Biochemist: The target is a MarR family winged helix-turn-helix transcriptional regulator from Massilicoli timonensis, possibly just one domain of it: MDKLALHTLLFRITQLQKAHLRPRMRSCDLTQGQPKVLHYLAKHAPCRQIEIARSCNIEAATASKLLDNMEAKGLICREAVPSDKRAVAVVMSEQGKQAFMKWQSRYREVEQIACRGFDESEKALLWNLLERVYENLQEAAVEEDAHA

The starting design is a 94-residue minibinder: SISRSDLRRLLAELEAFLRKFRGEEDENEKAALVDILFDKASIFLAQYSEYEEVDELMRLVKRLDEAEMSQDFDAVEDIVEEMIEAVERILRSQ

In silico complex, binder last:
């Protein structure tokens, strides 16, 4: 089999990973976008809705509806900010923390499928090389924006 | 130029999506249909991303993703209709 170009390989890996993740997301009673918000909140809560919209690269109106749905499901809470009573902070609820942990477990199952037959040395090398690719592309994008 | 057979294939997928989507009442199944269409449209756009003719379609695919995140299934239907029109415009221009 001929070796695929790097960009084609990355694209196909991404599509296949998504195909494995979708049924697992639904099995956690999560819908599109909700895992991404939970990931952000795990690292950055309490945070404002605008910060979530920016991090997820979505419109403010989309973020508002996504968060409304998550609050209705009991995954997040909105709280007043003590220093600015008009501002609202978003945090994970206890139910949201449990859903996030369940999601992480299901996400790890897909990683195990993808890395089947790899030893620990091979996985460490793979993670390192992929992180370096990510950092190089991210730095290049920042430099291009600075010169725009 | 963009392959006419690829354009017709995408058009057929968009039309088949609408028929299935309009007949589906379960929101989880509606979301699953959107996921499949999103993947097919993304594959097409990855192949033709350098062509200005697909700029509108690229914007519509981003709106489709956001509509699914909002669970705004009426908006999904409207966006796919716009995608059909965008593909038809490309076919007519070639």
């Amino acid at each position: 089999m001929d070796k695929l170009a790097l960009h084609t390989l990355l694209f196909r890996i991404t599509q296949l990973q998504k195909a494995h993740l979708r049924p697992r997301m639904r099995s956690c009673d999560l819908t599109q976008g909700q895992p991404k918000v939970l990931h952000y909140l795990a690292k950055h809560a309490p945070c404002r809705q605008i910060e979530i919209a920016r991090s997820c690269n979505i419109e403010a109106a989309t973020a508002s509806k996504l968060l409304d749905n998550m609050e209705a499901k009991g995954l997040i809470c909105r709280e007043a900010v003590p220093s600015d009573k008009r501002a609202v902070a978003v945090v994970m609820s206890e139910q949201g923390k449990q859903a996030f942990m369940k999601w992480q477990s299901r996400y790890r199952e897909v990683e195990q499928i993808a890395c089947r037959g790899f030893d620990e040395s091979e996985k460490a090398l793979l993670w390192n090389l992929l992180e370096r690719v990510y950092e190089n592309l991210q730095e290049a994008a920042v430099e291009e924006d600075a010169h725009a | 130029s963009i392959s006419r057979s690829d354009l017709r294939r995408l058009l057929a997928e968009l039309e088949a999506f609408l028929r299935k989507f309009r007949g589906e009442e379960d929101e989880n199944e509606k979301a699953a249909l959107v996921d499949i269409l999103f993947d097919k449209a993304s594959i097409f756009l990855a192949q033709y991303s350098e062509y200005e003719e697909v700029d509108e379609l690229m914007r519509l695919v981003k709106r489709l993703d956001e509509a699914e995140m909002s669970q705004d299934f009426d908006a999904v239907e409207d966006i796919v209709e716009e995608m059909i029109e965008a593909v038809e415009r490309i076919l007519r221009s070639q």

Where do they meet?

Structural biologist: On binder helix 2, Asp35 and Asp39 form salt bridges with target Arg22, and Asp35 also reaches Arg26. Binder helix 3 lies against target Gln32, Gly33, Asn57, Ile58, Thr62 and Lys65. The structures are computed, and every binding change reflects a model's assessment of the interface, with nothing measured.

Biochemist: Take that Asp35, between the target's arginines. What happens to predicted binding with p.Asp35Glu?

Structural biologist: Very little, so the starting design remains the parent, the best so far. Glutamate keeps the charge, which may suffice, but the pose is too uncertain to confirm the salt bridges.

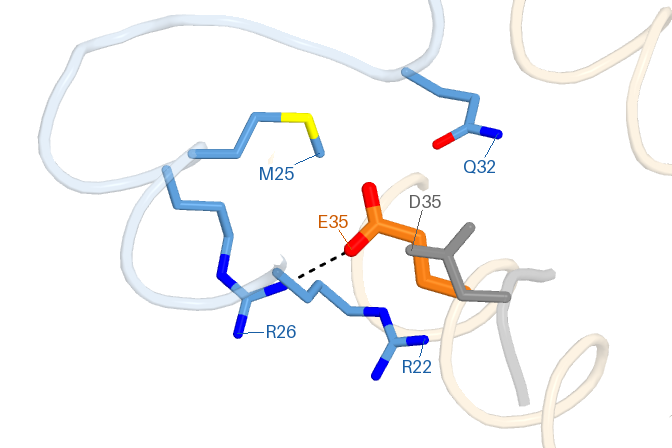
The p.Asp35Glu swap near target Arg22, Met25, Arg26 and Gln32, with the old side chain gray, the new one orange and target residues blue. In every panel, a dashed line is a polar contact in that particular model; the text follows the consensus of the predictions, so the two can differ.

Biochemist: Binder Ser70 rests against target Lys65. Rate p.Ser70Pro: helps, hurts or neutral?

Structural biologist: It hurts in the prediction and is dropped. No reliable pose emerges, but proline lacks a backbone amide hydrogen and probably disturbs helix 3.

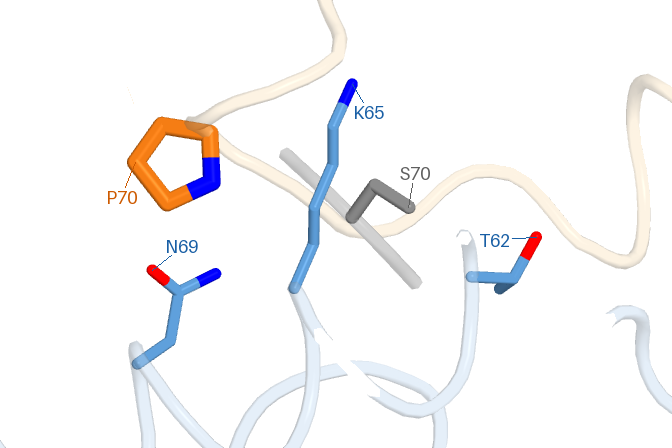
The p.Ser70Pro variant laid onto the parent's pose, with target Thr62, Lys65 and Asn69.

Biochemist: Besides Asp35 at the arginines, binder Glu66 touches target Ile58 and hydrogen-bonds to Thr62, while Glu68 touches target Gln32. Is a candidate with p.Asp35Tyr, p.Glu66Val and p.Glu68Ser predicted to bind more strongly or more weakly than the parent?

Structural biologist: More weakly, so the parent stays. The placement is uncertain. Losing the charge facing the arginines is a plausible cost, but three swaps share the result.

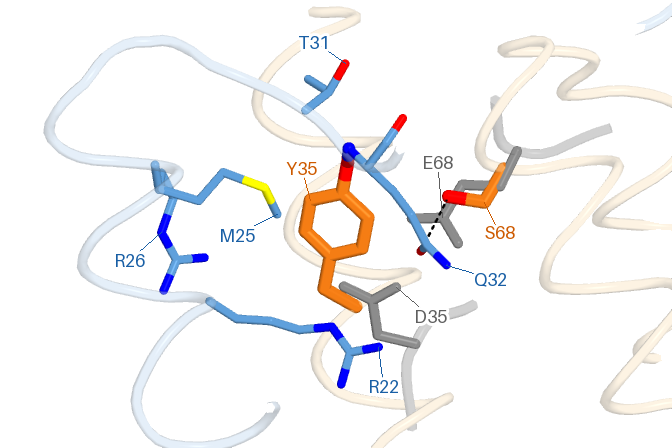
The p.Asp35Tyr and p.Glu68Ser swaps near target Arg22, Arg26 and Gln32.

Biochemist: Binder Ser42 has no steady contact, and Glu66 sits at target Thr62. What happens with p.Ser42Asn and p.Glu66Lys?

Structural biologist: Predicted binding is roughly unchanged, and neither is kept. There is no trustworthy pose, though tolerating a charge reversal suggests Glu66 is not essential.

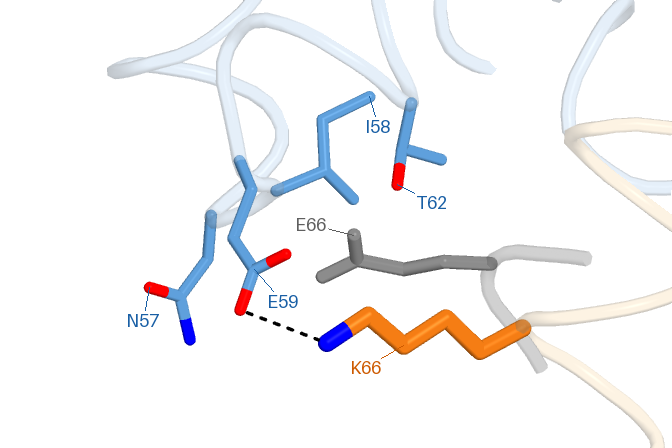
The p.Glu66Lys swap near target Asn57, Ile58, Glu59 and Thr62.

Biochemist: Binder Met69 packs against target Gln32, Gly33 and Ile58, and Ser70 against Lys65. How do you rate p.Met69Glu with p.Ser70Ala?

Structural biologist: Neutral in the model, so we keep the parent. The binder shifts: Glu69 pairs with target Lys36, and Ala70 makes a backbone hydrogen bond to target Thr62. Binder Glu27 and Asn28 pick up polar contacts around target Lys65 and Asn69, while Glu66 loses its hydrogen bond. Gains and losses seem to cancel.

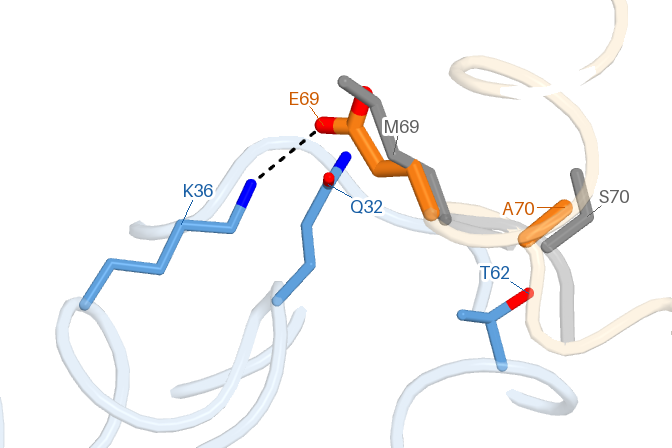
The p.Met69Glu and p.Ser70Ala swaps with target Gln32, Lys36 and Thr62, the old binder laid onto the new pose.

Biochemist: Binder Ala32 just grazes target Arg26. Is p.Ala32Asp expected to be stronger or weaker?

Structural biologist: Neither, and it is left behind. Asp32 does form a salt bridge with Arg26, but a pair at the rim may barely repay the water it displaces.

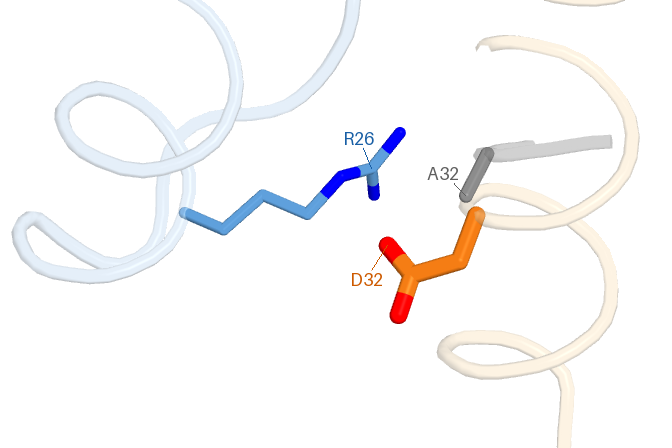
The p.Ala32Asp swap beside target Arg26.

Biochemist: With Ala32 still near target Arg26 and Glu66 at target Thr62, what if we go with p.Ala32Val and p.Glu66Arg?

Structural biologist: Predicted binding weakens, and both are discarded. With no dependable pose, I can't assign a cause. Lysine was tolerated at 66, so positive charge alone is a poor explanation.

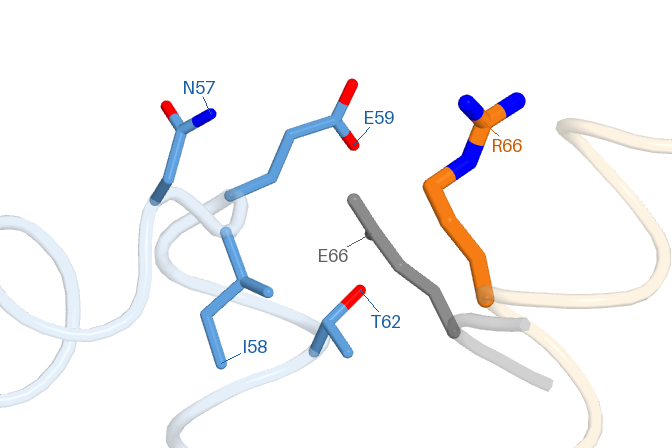
The p.Glu66Arg swap near target Asn57, Ile58, Glu59 and Thr62.

Biochemist: Binder Phe38 brushes target Lys18, while Glu66 and Met69 both touch target Ile58. Do p.Phe38Tyr, p.Glu66Ser and p.Met69Gln help or hurt?

Structural biologist: Together they are predicted to hurt, so the parent holds. The pose is unresolved. Two changes to helix 3 might loosen its packing, but neither is isolated.

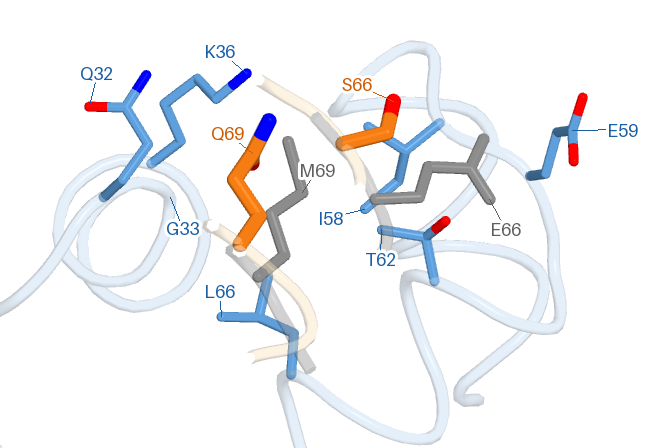
The p.Met69Gln and p.Glu66Ser swaps near target Gln32, Gly33, Ile58 and Thr62.

Biochemist: Binder Ser49, in a loop, has no steady contact, and Phe38 and Glu66 are as before. Stronger or weaker with p.Phe38Tyr, p.Ser49Val and p.Glu66Ile?

Structural biologist: Stronger in the prediction, and this becomes the parent. Tyr38 hydrogen-bonds to target Lys18 and packs against it and Arg22. Val49 settles on target Thr8 and Phe11, while Ile66 only skims Thr62. Binder Glu50 also gains a hydrogen bond to target Thr8, and Asp65 a salt bridge to Arg22. The wider footprint probably helps, but Tyr38 was in the previous candidate too, and no swap earns sole credit.

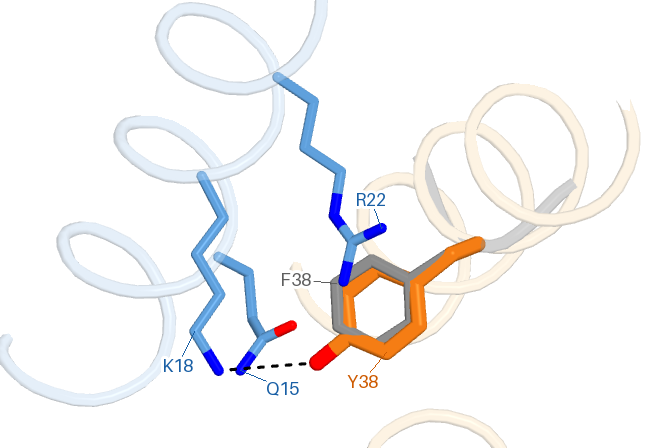
The p.Phe38Tyr swap with target Gln15, Lys18 and Arg22, the old binder laid onto the new pose.

Biochemist: Ser70 still leans on target Lys65. What does p.Ser70Ala do alone?

Structural biologist: Essentially nothing to predicted binding, so serine stays. Alanine makes the same contact, suggesting the hydroxyl is dispensable, although binder Gln71 stops touching target Asn69.

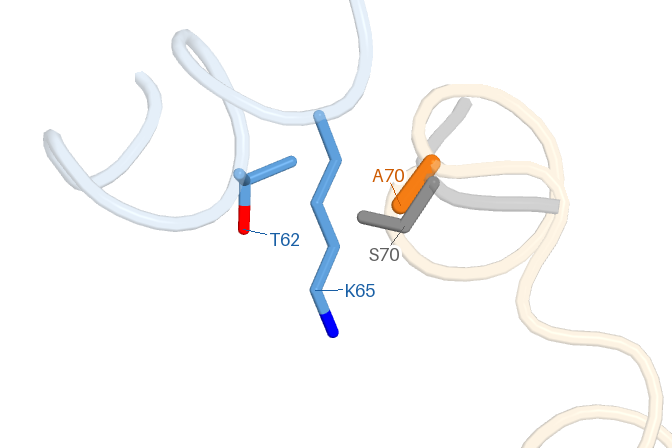
The p.Ser70Ala swap near target Thr62 and Lys65.

Biochemist: Binder Ile43 packs against target Ala19, and Ile66 skims target Thr62. Your rating for p.Ile43Val with p.Ile66Val?

Structural biologist: Neutral as modelled, and both isoleucines remain. Val43 loses steady contact, Val66 rests against Thr62, and binder Asp35 loses its packing on target Arg26. These small changes may offset one another.

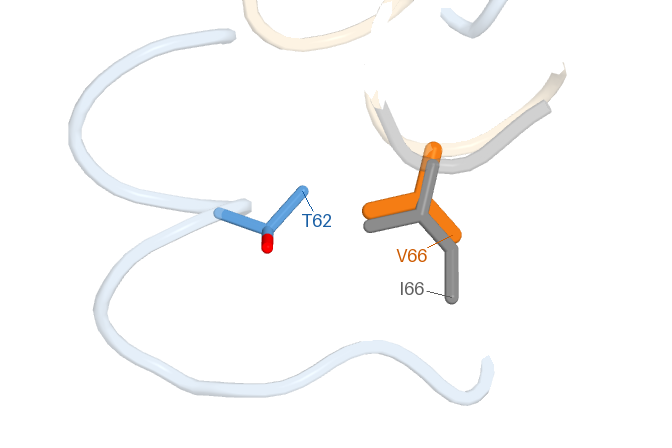
The p.Ile66Val swap beside target Thr62.

Biochemist: Binder Asp39 and Glu68 both form salt bridges with target Arg22, and Glu50 hydrogen-bonds to target Thr8. Stronger or weaker with p.Asp39Trp, p.Glu50Val and p.Glu68His?

Structural biologist: Far weaker by prediction, so none is kept. The model can't place the binder confidently. Three polar contacts are at stake together, and tryptophan may be too bulky against the target helix.

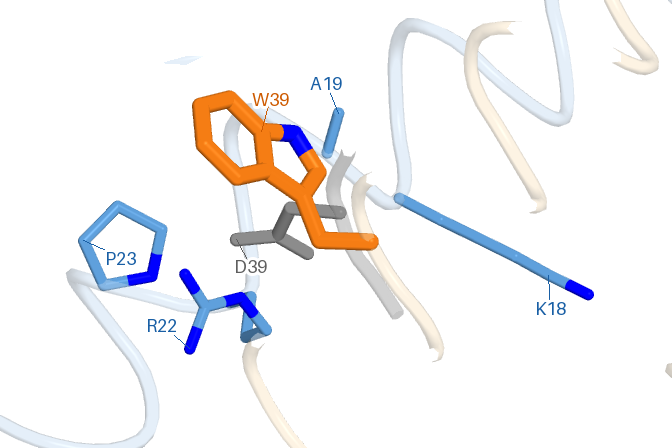
The p.Asp39Trp swap near target Lys18, Ala19, Arg22 and Pro23.

Biochemist: Asp39 packs against Arg22 as well as pairing with it. What happens with just p.Asp39Val?

Structural biologist: Predicted binding improves greatly, giving a new parent. Val39 packs against target Ala19 and Arg22, and binder Ala46 gains contact with target Leu16. Tyr38 loses its hydrogen bond and Val49 leaves target Thr8, yet the gain is large. A compact nonpolar group probably suits alanine's methyl and arginine's hydrocarbon stem, while other binder acids remain available for the charge.

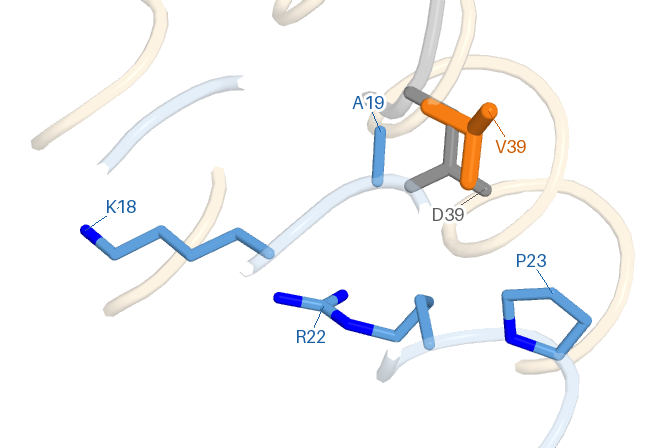
The p.Asp39Val swap near target Lys18, Ala19, Arg22 and Pro23.

Biochemist: Binder Ser42 now touches and hydrogen-bonds to target Gln15, and Ala32 grazes target Arg26. Rate p.Ala32Asp with p.Ser42Asn.

Structural biologist: They hurt badly in the model and are dropped. Asp32 pairs with Arg26 again, Asn42 touches Gln15 without the hydrogen bond, and binder Ser70 leaves target Lys65. Both swaps appeared in neutral candidates from the starting design. I suspect position 42 is more demanding now that it meets the target, but this pair can't prove it.

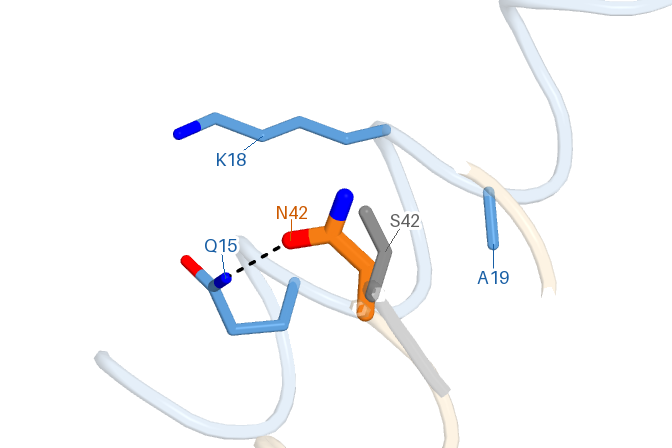
The p.Ser42Asn swap near target Gln15, Lys18 and Ala19.

Biochemist: Along from Ser42 at Gln15, binder Leu45 meets target Phe11, and Ala46 touches target Leu16 with a backbone hydrogen bond to Arg12. Stronger or weaker with p.Ser42Ala, p.Leu45Trp and p.Ala46Gly?

Structural biologist: Much weaker in the prediction, leaving the parent in place. Ala42 hardly reaches Gln15, Trp45 still meets Phe11, and Gly46 keeps the backbone bond but loses Leu16. Binder Tyr38, Met58 and Met69 also lose packing. Tryptophan may crowd its neighbours and glycine may loosen the helix, but their effects are inseparable here.

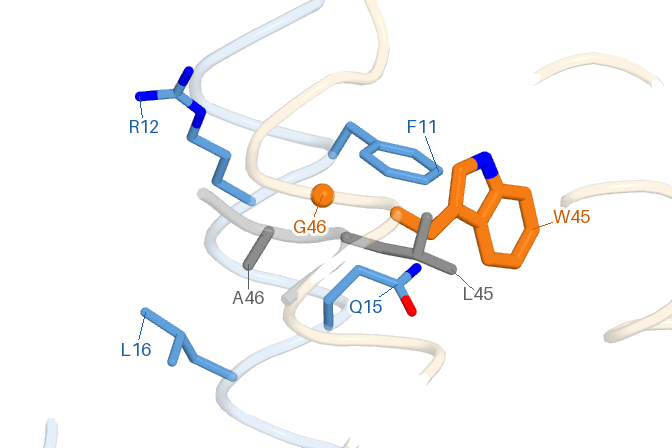
The p.Ala46Gly and p.Leu45Trp swaps with target Phe11, Arg12, Gln15 and Leu16.

Biochemist: Binder Ala31 has no steady contact, and Met58 lies against target Phe11. What happens with p.Ala31Leu and p.Met58Ile?

Structural biologist: Predicted binding improves, and both go into the parent. Leu31 lightly touches target Arg26 and Thr31, Ile58 keeps the Phe11 contact, and binder Gln71 loses a hydrogen bond to target Asn69. The less flexible isoleucine might help, but the contacts don't clearly explain the gain.

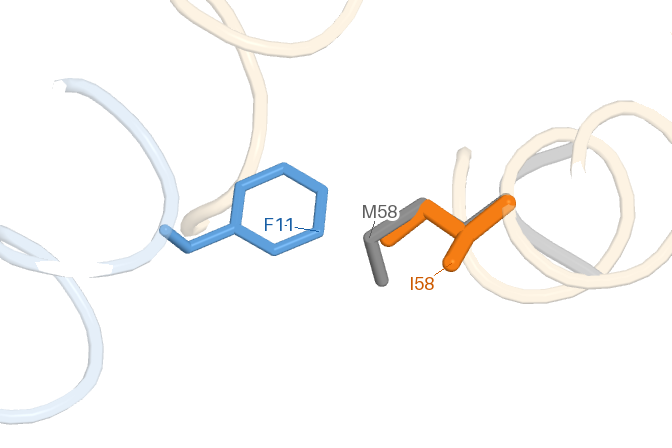
The p.Met58Ile swap beside target Phe11.

Biochemist: Binder Asp65 pairs with target Arg22 and hydrogen-bonds to Gln32. Does p.Asp65Glu help or hurt?

Structural biologist: It is predicted to be neutral, so aspartate stays. The longer acid pairs with target Lys18 instead, apparently an even trade.

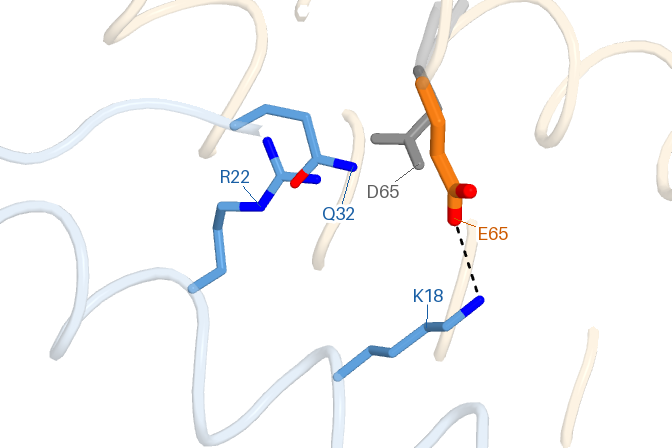
The p.Asp65Glu swap near target Lys18, Arg22 and Gln32.

Biochemist: Binder Ala32 grazes target Arg26, Val39 covers target Ala19 and Arg22, and Ala46 sits against target Arg12 and Leu16. Stronger or weaker with p.Ala32Gly, p.Val39Gln and p.Ala46Leu?

Structural biologist: Far weaker as computed, and all are discarded. Gly32 has no steady contact, and Gln39 scarcely reaches Ala19. Leu46 adds target Gln15, and binder Leu31, Ile66 and Gln71 gain contacts. However, binder Ile43 leaves Ala19 and Glu50 loses a salt bridge with target Arg12. Losing valine's fit is a likely cost, and leucine may push the helices apart.

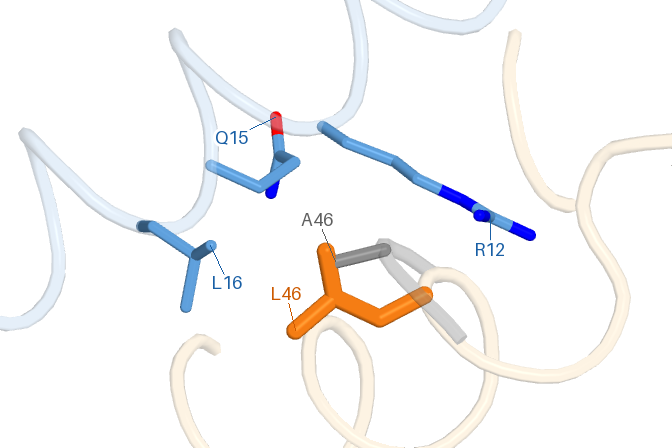
The p.Ala46Leu swap with target Arg12, Gln15 and Leu16.

Biochemist: Which design is best overall?

Structural biologist: The one carrying p.Ala31Leu, p.Phe38Tyr, p.Asp39Val, p.Ser49Val, p.Met58Ile and p.Glu66Ile. It is predicted to bind far better than the start, with a confidently modelled interface. Its sequence is: SISRSDLRRLLAELEAFLRKFRGEEDENEKLALVDILYVKASIFLAQYVEYEEVDELIRLVKRLDIAEMSQDFDAVEDIVEEMIEAVERILRSQ

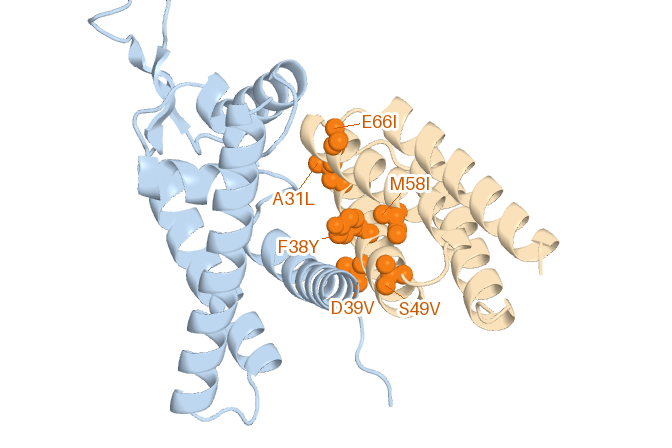
The final complex, with the target pale blue, the binder pale orange and side chains that differ from the start as orange spheres.

Biochemist: So what does this target want from a binder?

Structural biologist: The predictions favor close nonpolar packing along the target helix from Thr8 to Arg22. The clearest case is a compact hydrophobic residue at binder position 39, with Val39 joining Ile43 on target Ala19. Binder Leu45, Val49 and Ile58 surround target Phe11, and Tyr38 lies against target Lys18 and Arg22. Small residues appear to suit binder positions 42 and 46, with serine at target Gln15 and alanine at Arg12 and Leu16.

Acids are favored around that packing: binder Asp35, Asp65 and Glu68 at target Arg22, Asp35 also at Arg26, and Glu50 at Arg12. Binder Met69 covers target Gln32 and Gly33, and serine or alanine serves at 70.

The predictions argue against proline at 70. More tentatively, since these swaps came in groups, they disfavor tryptophan or glutamine at 39, replacing Ser42 once it meets the target, tryptophan at 45, and glycine or leucine at 46. A salt bridge is no guarantee either: adding one at binder position 32 brings no predicted gain, while trading one for packing at 39 brings a large one.